User: The target is the energy transducer TonB from Pseudomonadota.

Target sequence: MRIPAKSLFRGWCRLALAVALTGAAGTAFALERAHLVQPADLSKWWLVSSTGDPKMPSYGKGLTTPTCVAVSYRIERGGATSQIKLEKVVPDGDLGAVAIEIVKGLRYTAAQQNIGKDPVYTYVVLPFNAPDVNKGPGAAAEKQRLLDPCKIDDFKLPPA

Starting minibinder: DIKEIAKKIYKKLMKKTGGDPKKVIELFKKILKEILKNASAEDLLDAYIKGVQIFLYIQIFAKEDEKKRKQ

Predicted structure:
Amino acid sequence: MRIPAKSLFRGWCRLALAVALTGAAGTAFALERAHLVQPADLSKWWLVSSTGDPKMPSYGKGLTTPTCVAVSYRIERGGATSQIKLEKVVPDGDLGAVAIEIVKGLRYTAAQQNIGKDPVYTYVVLPFNAPDVNKGPGAAAEKQRLLDPCKIDDFKLPPA
Amino acid sequence: DIKEIAKKIYKKLMKKTGGDPKKVIELFKKILKEILKNASAEDLLDAYIKGVQIFLYIQIFAKEDEKKRKQ
């Protein structure tokens, strides 16, 4: 019910529109409920379209240690990320902050199947310093063992 | 190996910038942005993660060289 003084002043110069515009300009939009989407299904809903400019620390704990990080987040109708939360960092270290900055910078385009551009809630598991799977099946198995602790078994929408 | 790749990239960019670690960081950001613009949607996040890992090592190398310059 608050109208900014500047808004009222300009609105008054268009006298008849104050009734129509004020009614239309109210806080009409509630936060839209997101679909709960598992990481494996995300590409059916949203595709990464661009990245941000990360600010990366040059020092910190465990920056070169093989680490998995799980980050949960919402993809908004416009393709920006929100509700970004650090879920897991294994082992402990400062790569969690790096993962948060990556996800903050991500932008998405709706997949063709997502005609309504519906928002989703999902998570990503980011591998840092992981073995190169191109070195063979032993490396692929080692990478999977690195990522397993970051799987979220009971992934749910955040509380309302 | 991401560390060895980053070391090679850092040395090449140090040569290109006349040995200025701050200019290497700015140049690498520019190069990474260009690479990511040309990546397919399917590969974009994986390329970003690898680019960030390389960037972390480059920042470590640059910080060490900045300390040497101040001595």

All structures and binding outcomes here come from a model, not from measurement.

What happens in the first step, with the binder changes K33→Y/Y57→H?

Reply: The pair is predicted to leave binding about the same, so the start remains the working design. In helix 2, binder position 33 trades a salt bridge with target D53 for packing against P54. In helix 3, H57 keeps the contact with target T64 and adds a hydrogen bond to N129. Gains and losses may cancel.

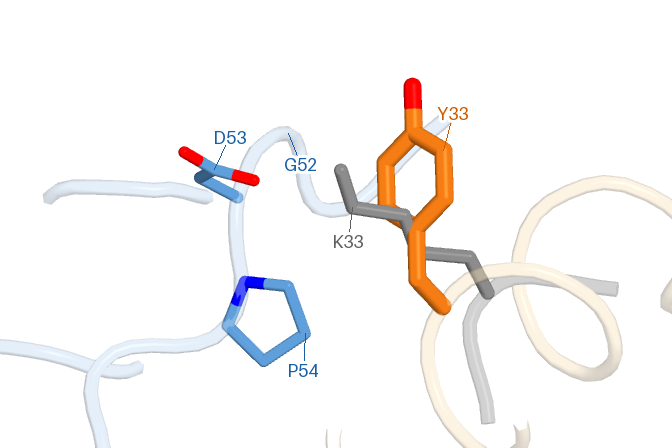
K33→Y beside target G52, D53 and P54, with the old side chain gray, the new one orange and target residues blue. These views use one predicted model apiece and draw its polar contacts as dashes; only those that persist from model to model count as bonds in the text.

User: What about L45→E/Y48→N, both in helix 3?

Reply: This is predicted to diminish binding. Binder L45 and Y48 both rest on target L106, and Y48 also covers target T51, P54 and I102. The variant cannot be placed reliably, but these polar replacements probably suit that largely hydrophobic patch poorly.

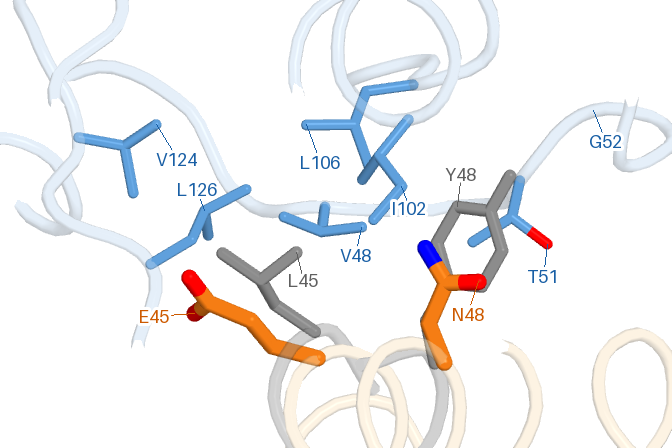
Y48→N and L45→E near target T51, I102 and L106.

User: And L44→H/Q53→R?

Reply: Predicted binding diminishes sharply. Binder L44 lies against target V48, S49 and T51, while Q53 meets target F128. No dependable arrangement emerges for the variant. A polar ring and a long, charged side chain could each disturb that packing.

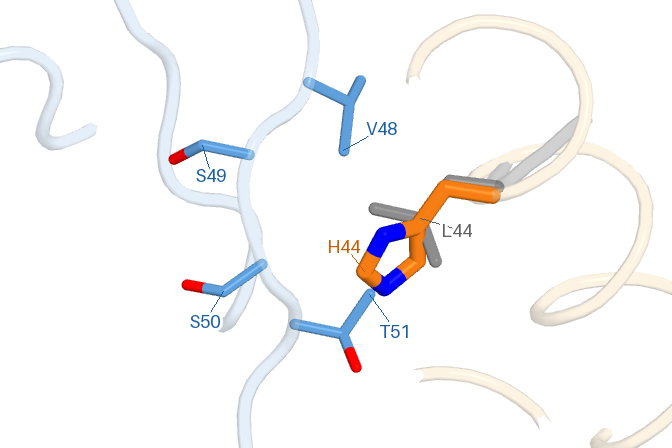
L44→H alongside target V48 through T51.

User: How does D46→E/Y57→L fare?

Reply: It is predicted to boost binding and becomes the working design. Binder position 46 has no lasting target contact with either acid. L57 sits against target T64 as tyrosine does, and binder Q59 loses its packing on target S58. These contacts do not explain the gain.

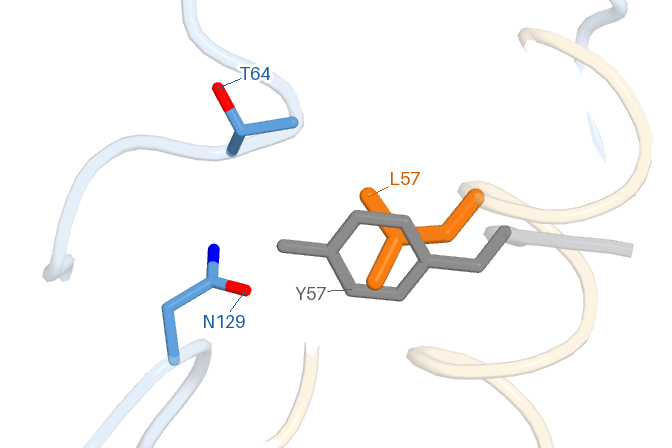
Y57→L beside target T64 and N129.

User: What does L44→A/L56→F do from there?

Reply: It is predicted to diminish binding greatly. Binder L44 spans target V48 through T51, and L56 fits against target M56, P57 and V98. The new contacts are uncertain. Alanine may leave a gap at one site, or phenylalanine may crowd the other.

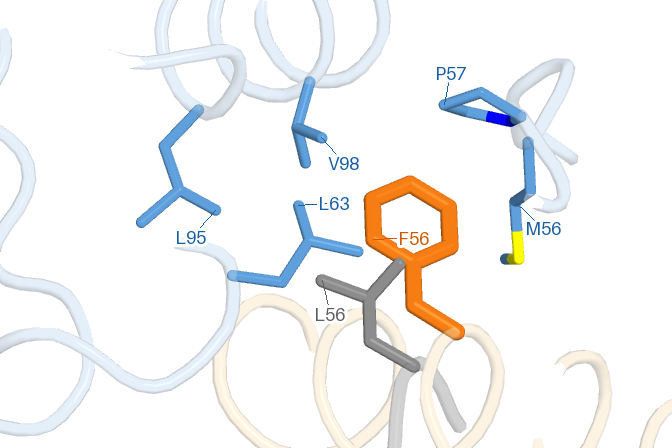
L56→F among target M56, P57, L63 and V98.

User: Next, A41→L/V52→F?

Reply: Modelled binding is much diminished. Binder A41 only grazes target V48, whereas V52 nestles against target M56 and I102. Both changes add bulk, so crowding is plausible, though there is no trustworthy structure to confirm it.

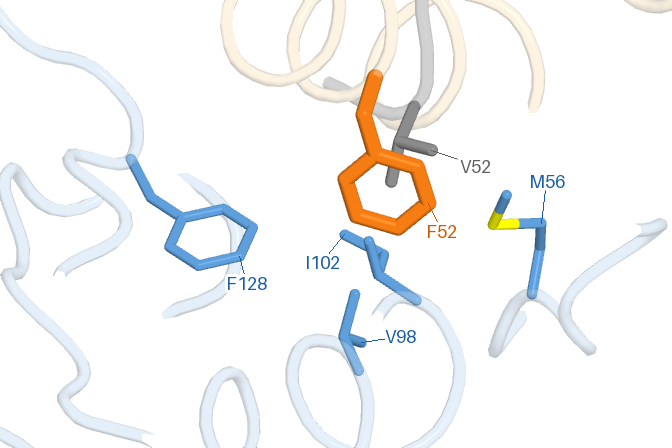
V52→F near target M56, V98, I102 and F128.

User: What comes of D1→L/L45→S?

Reply: The step is predicted to diminish binding substantially. The binder's first residue merely brushes the target in either form. Position 45 gives up target L106 and meets V48 instead. Small, polar serine probably covers this hydrophobic area less well than leucine, although its effect is not isolated.

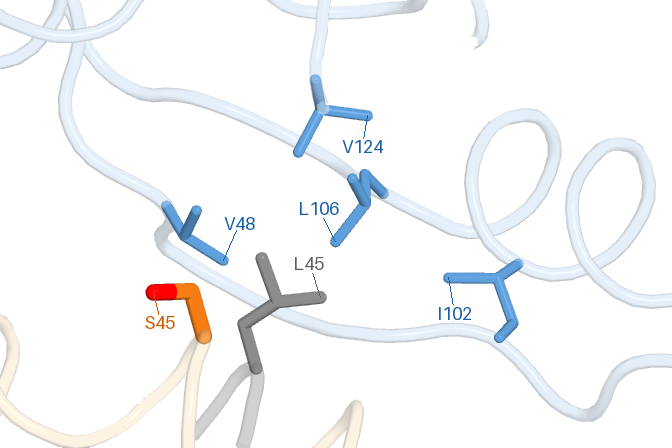
L45→S near target V48, I102 and L106.

User: And I49→W/K63→V?

Reply: Together they are predicted to diminish binding. Binder I49 lies on target L126, P127 and F128, while tryptophan reaches target I102, V124 and L126. Binder position 63 stays in light contact with target S58. New hydrogen bonds appear elsewhere, so the contacts give no clear reason for the loss.

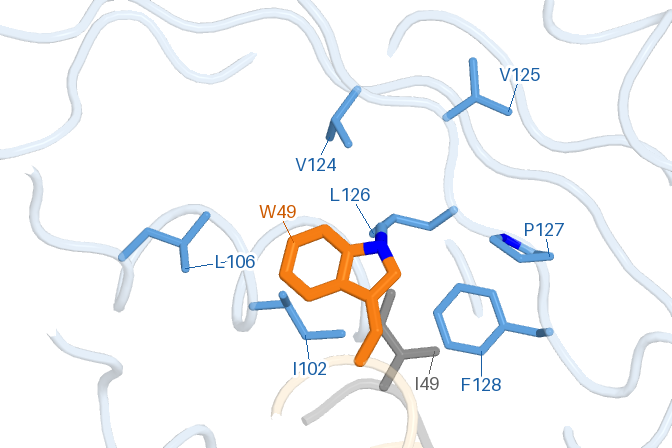
I49→W beside target I102, V124, L126 and F128.

User: How about A41→G/L45→Y?

Reply: A boost in binding is predicted, and both changes enter the working design. Binder position 41 still skims target V48, while Y45 keeps target L106 and adds V48. Binder Y48 and Q53 gain hydrogen bonds to the backbone of target I102 and P127, respectively, and binder I2 picks up target N129. The broader ring may help seat the helix, but glycine could contribute too.

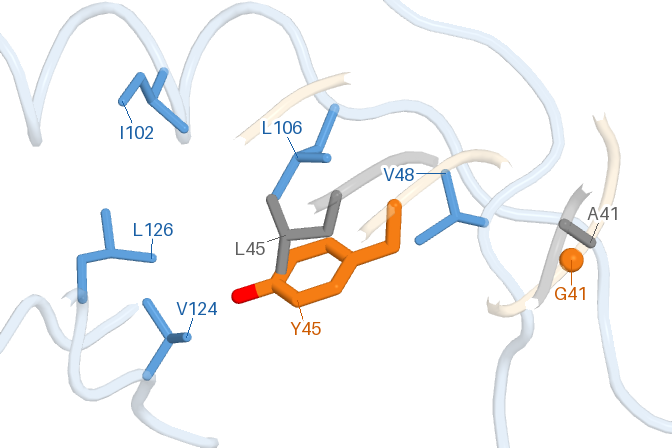
L45→Y and A41→G near target V48, I102 and L106.

User: What follows from Y45→L/L57→N?

Reply: Binding is predicted to diminish steeply. Both binder positions keep their neighbours: target V48 and L106 for 45, and loosely target T64 and N129 for 57. Elsewhere, binder Y48 and Q59 lose hydrogen bonds to the backbone of target I102 and M56. That suggests poorer seating, which either change could cause.

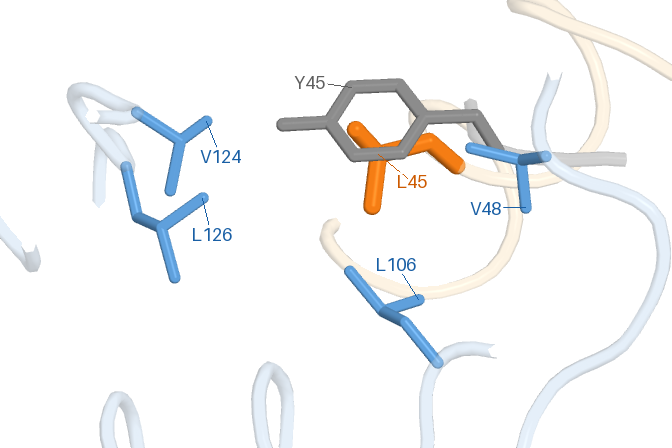
Y45→L beside target V48, L106, V124 and L126.

User: And G41→A/Y45→D?

Reply: This is predicted to diminish binding severely. The binder shifts, and neither position keeps a stable target contact, so the tyrosine's packing on target V48 and L106 goes unreplaced. Burying aspartate there would probably be costly. A new salt bridge from binder E46 to target K143 does not make up the loss.

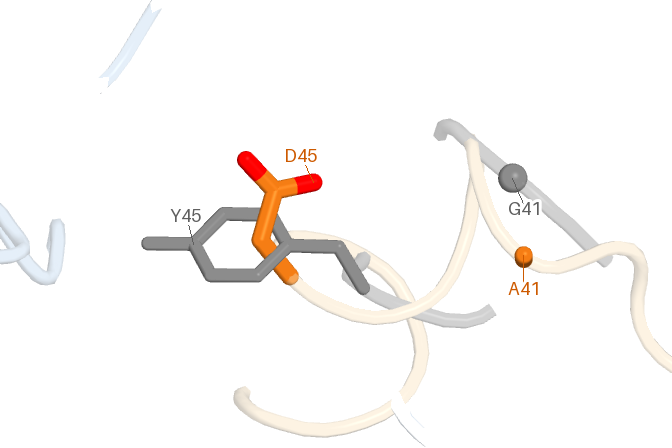
Y45→D and G41→A, with the earlier binder laid onto the new pose and no target residue close enough to draw.

User: What is the result of Y48→D/Q59→W?

Reply: Computed binding diminishes markedly. Binder Y48 covers target T51, I102, G105 and L106, and Q59 hydrogen-bonds to the backbone of target M56 and P57. The variant's placement is unresolved. Aspartate cannot supply a ring's surface, and tryptophan is unlikely to reproduce glutamine's bonding.

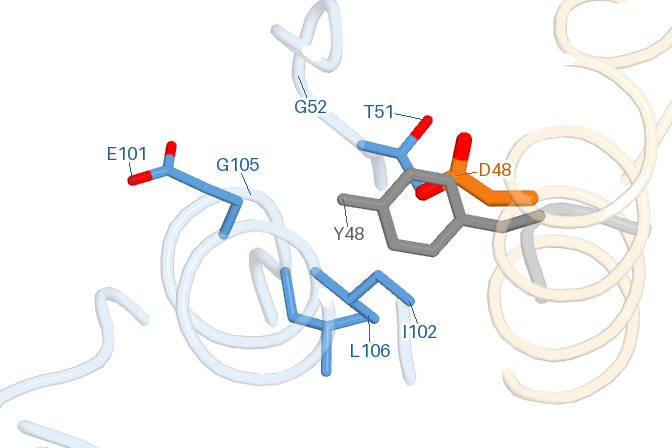
Y48→D near target T51, I102 and L106, with the variant laid onto the earlier design's pose.

User: How does Y48→K/F55→I compare with the working design?

Reply: It is predicted to diminish binding greatly. Binder K48 reaches target T51, P54 and the G52 backbone but abandons I102, G105 and L106. Binder I55 keeps target M56 and loses P54. Leaving the target's hydrophobic patch less covered is a likely cost.

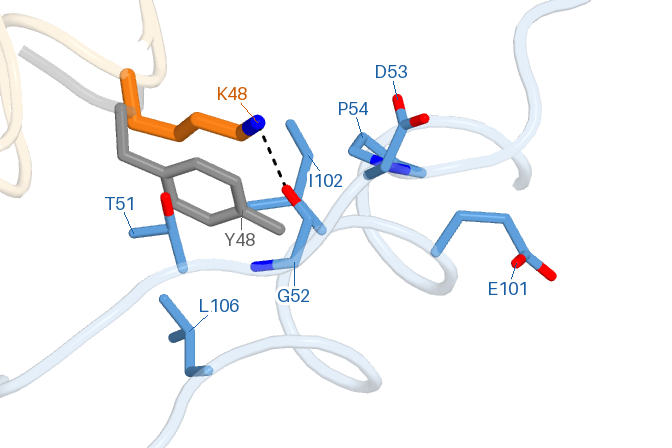
Y48→K among target T51, G52, P54 and I102.

User: What about L36→Q/L44→Q?

Reply: Predicted binding is strongly diminished. In helix 2, binder Q36 turns a faint contact with target T51 into a hydrogen bond. Binder Q44, however, only skims target V48, S49 and S50, where leucine packs closely. The lost packing seems to outweigh the added bond.

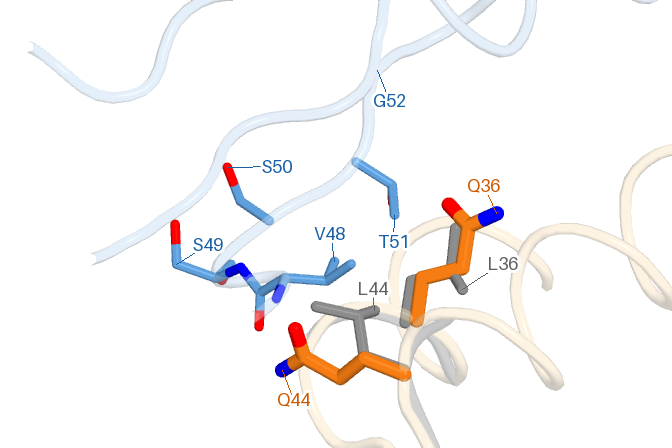
L44→Q and L36→Q along target V48 through G52.

User: And G41→P/L44→F?

Reply: These are predicted to diminish binding by a wide margin. Binder P41 loses the light touch on target V48, and F44 keeps target V48, S50 and T51 but not S49. Binder Y45 also leaves target L106, and Y48 loses its bond to target I102. Either the bulky ring or proline's rigid backbone may unsettle the helix.

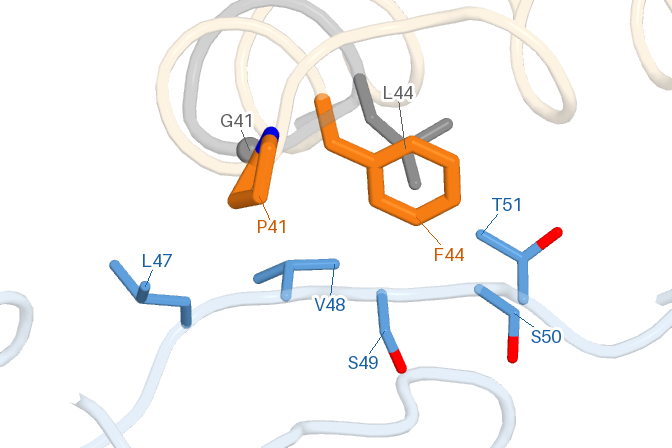
L44→F and G41→P beside target L47 through T51.

User: What happens with Y48→W/V52→W?

Reply: Binding is expected to diminish sharply. Binder Y48 and V52 sit a helical turn apart and share target I102, with V52 also against target P54 and M56. No convincing bound arrangement results, perhaps because two tryptophans need more room than this surface offers.

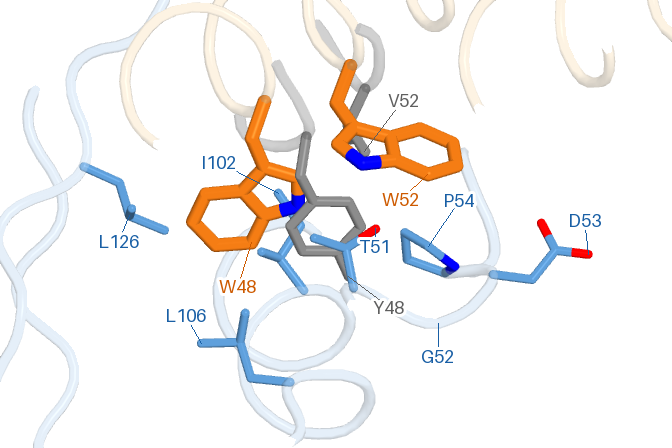
Y48→W and V52→W near target T51, P54, I102 and L106.

User: How does D1→S/I60→E do?

Reply: It is predicted to diminish binding heavily. The binder's first residue stays loosely near target D132 and K135. Position 60 moves from target L63 to T64, and binder Q59 loses its hold on target M56. Replacing a hydrophobic partner for leucine with a charge is a plausible cause.

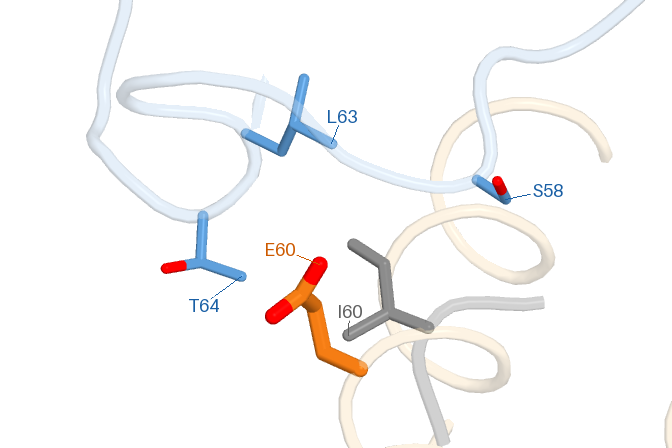
I60→E near target S58, L63 and T64.

User: What about G41→A/Q53→N?

Reply: This step is predicted to boost binding and becomes the working design. Binder A41 lacks glycine's slight contact with target V48. Binder N53 keeps target F128 and the hydrogen bond to the N129 backbone, while exchanging a bond to the P127 backbone for one to the N129 side chain. Binder L57 also settles onto target T64. The shorter amide may fit this loop better, though the changes are not tested separately.

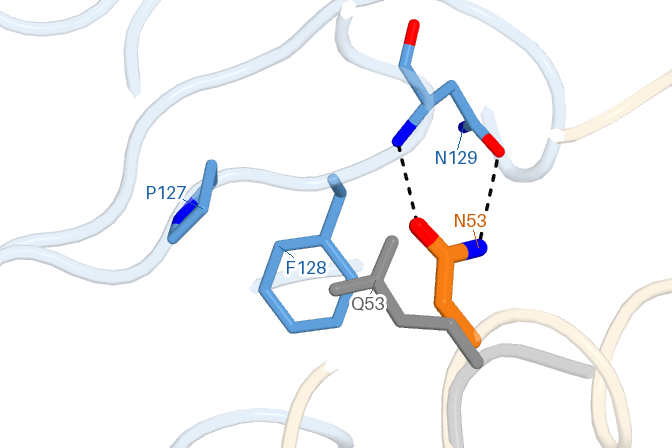
Q53→N beside target P127, F128 and N129.

User: And I2→S/K33→N?

Reply: Predicted binding is essentially unchanged, and the working design stays. In helix 1, binder S2 only brushes target N129 and A130, where isoleucine packs against N129. Binder N33 drops the salt bridge to target D53. Both original contacts appear dispensable.

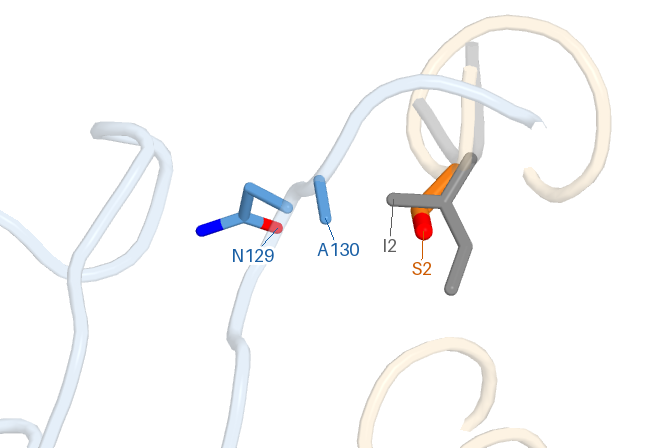
I2→S near target N129 and A130.

User: Which design is best overall?

Reply: The one carrying L45→Y/D46→E/Q53→N/Y57→L, with position 41 back at alanine. Together these changes are predicted to boost binding greatly over the start, and the interface is modelled with confidence.

Final sequence: DIKEIAKKIYKKLMKKTGGDPKKVIELFKKILKEILKNASAEDLYEAYIKGVNIFLLIQIFAKEDEKKRKQ

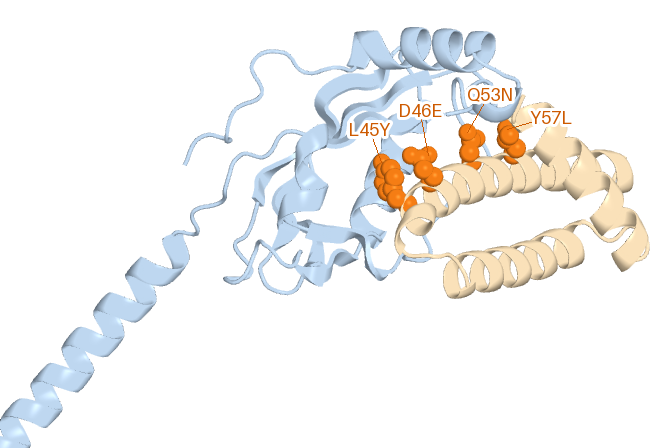
The final complex, with the target pale blue, the binder pale orange and side chains that differ from the start as orange spheres.

User: What does this target want from a binder?

Reply: The predictions favor a closely fitted, mostly hydrophobic face on binder helix 3, although paired changes make each position's preference an inference. Leucine at binder position 44 suits target V48 through T51. Tyrosine at 45 spans target V48 and L106, and tyrosine at 48 covers target T51, P54, I102 and L106 while bonding to the I102 backbone.

Further along, they favor moderately sized aliphatic side chains: binder I49 on target L126, V52 on target P54, M56 and I102, L56 on target P57, L57 on target T64, and I60 on target L63. A short amide at binder position 53 supplies hydrogen bonds to target N129. Binder I2 and K33 seem freer to vary.

The predictions argue against charged or small polar residues at binder positions 44, 45, 48 and 60, against shrinking or enlarging L44, and against large aromatic rings at 49, 52 and 56. They favor preserving this packing over trading it for an extra hydrogen bond or salt bridge.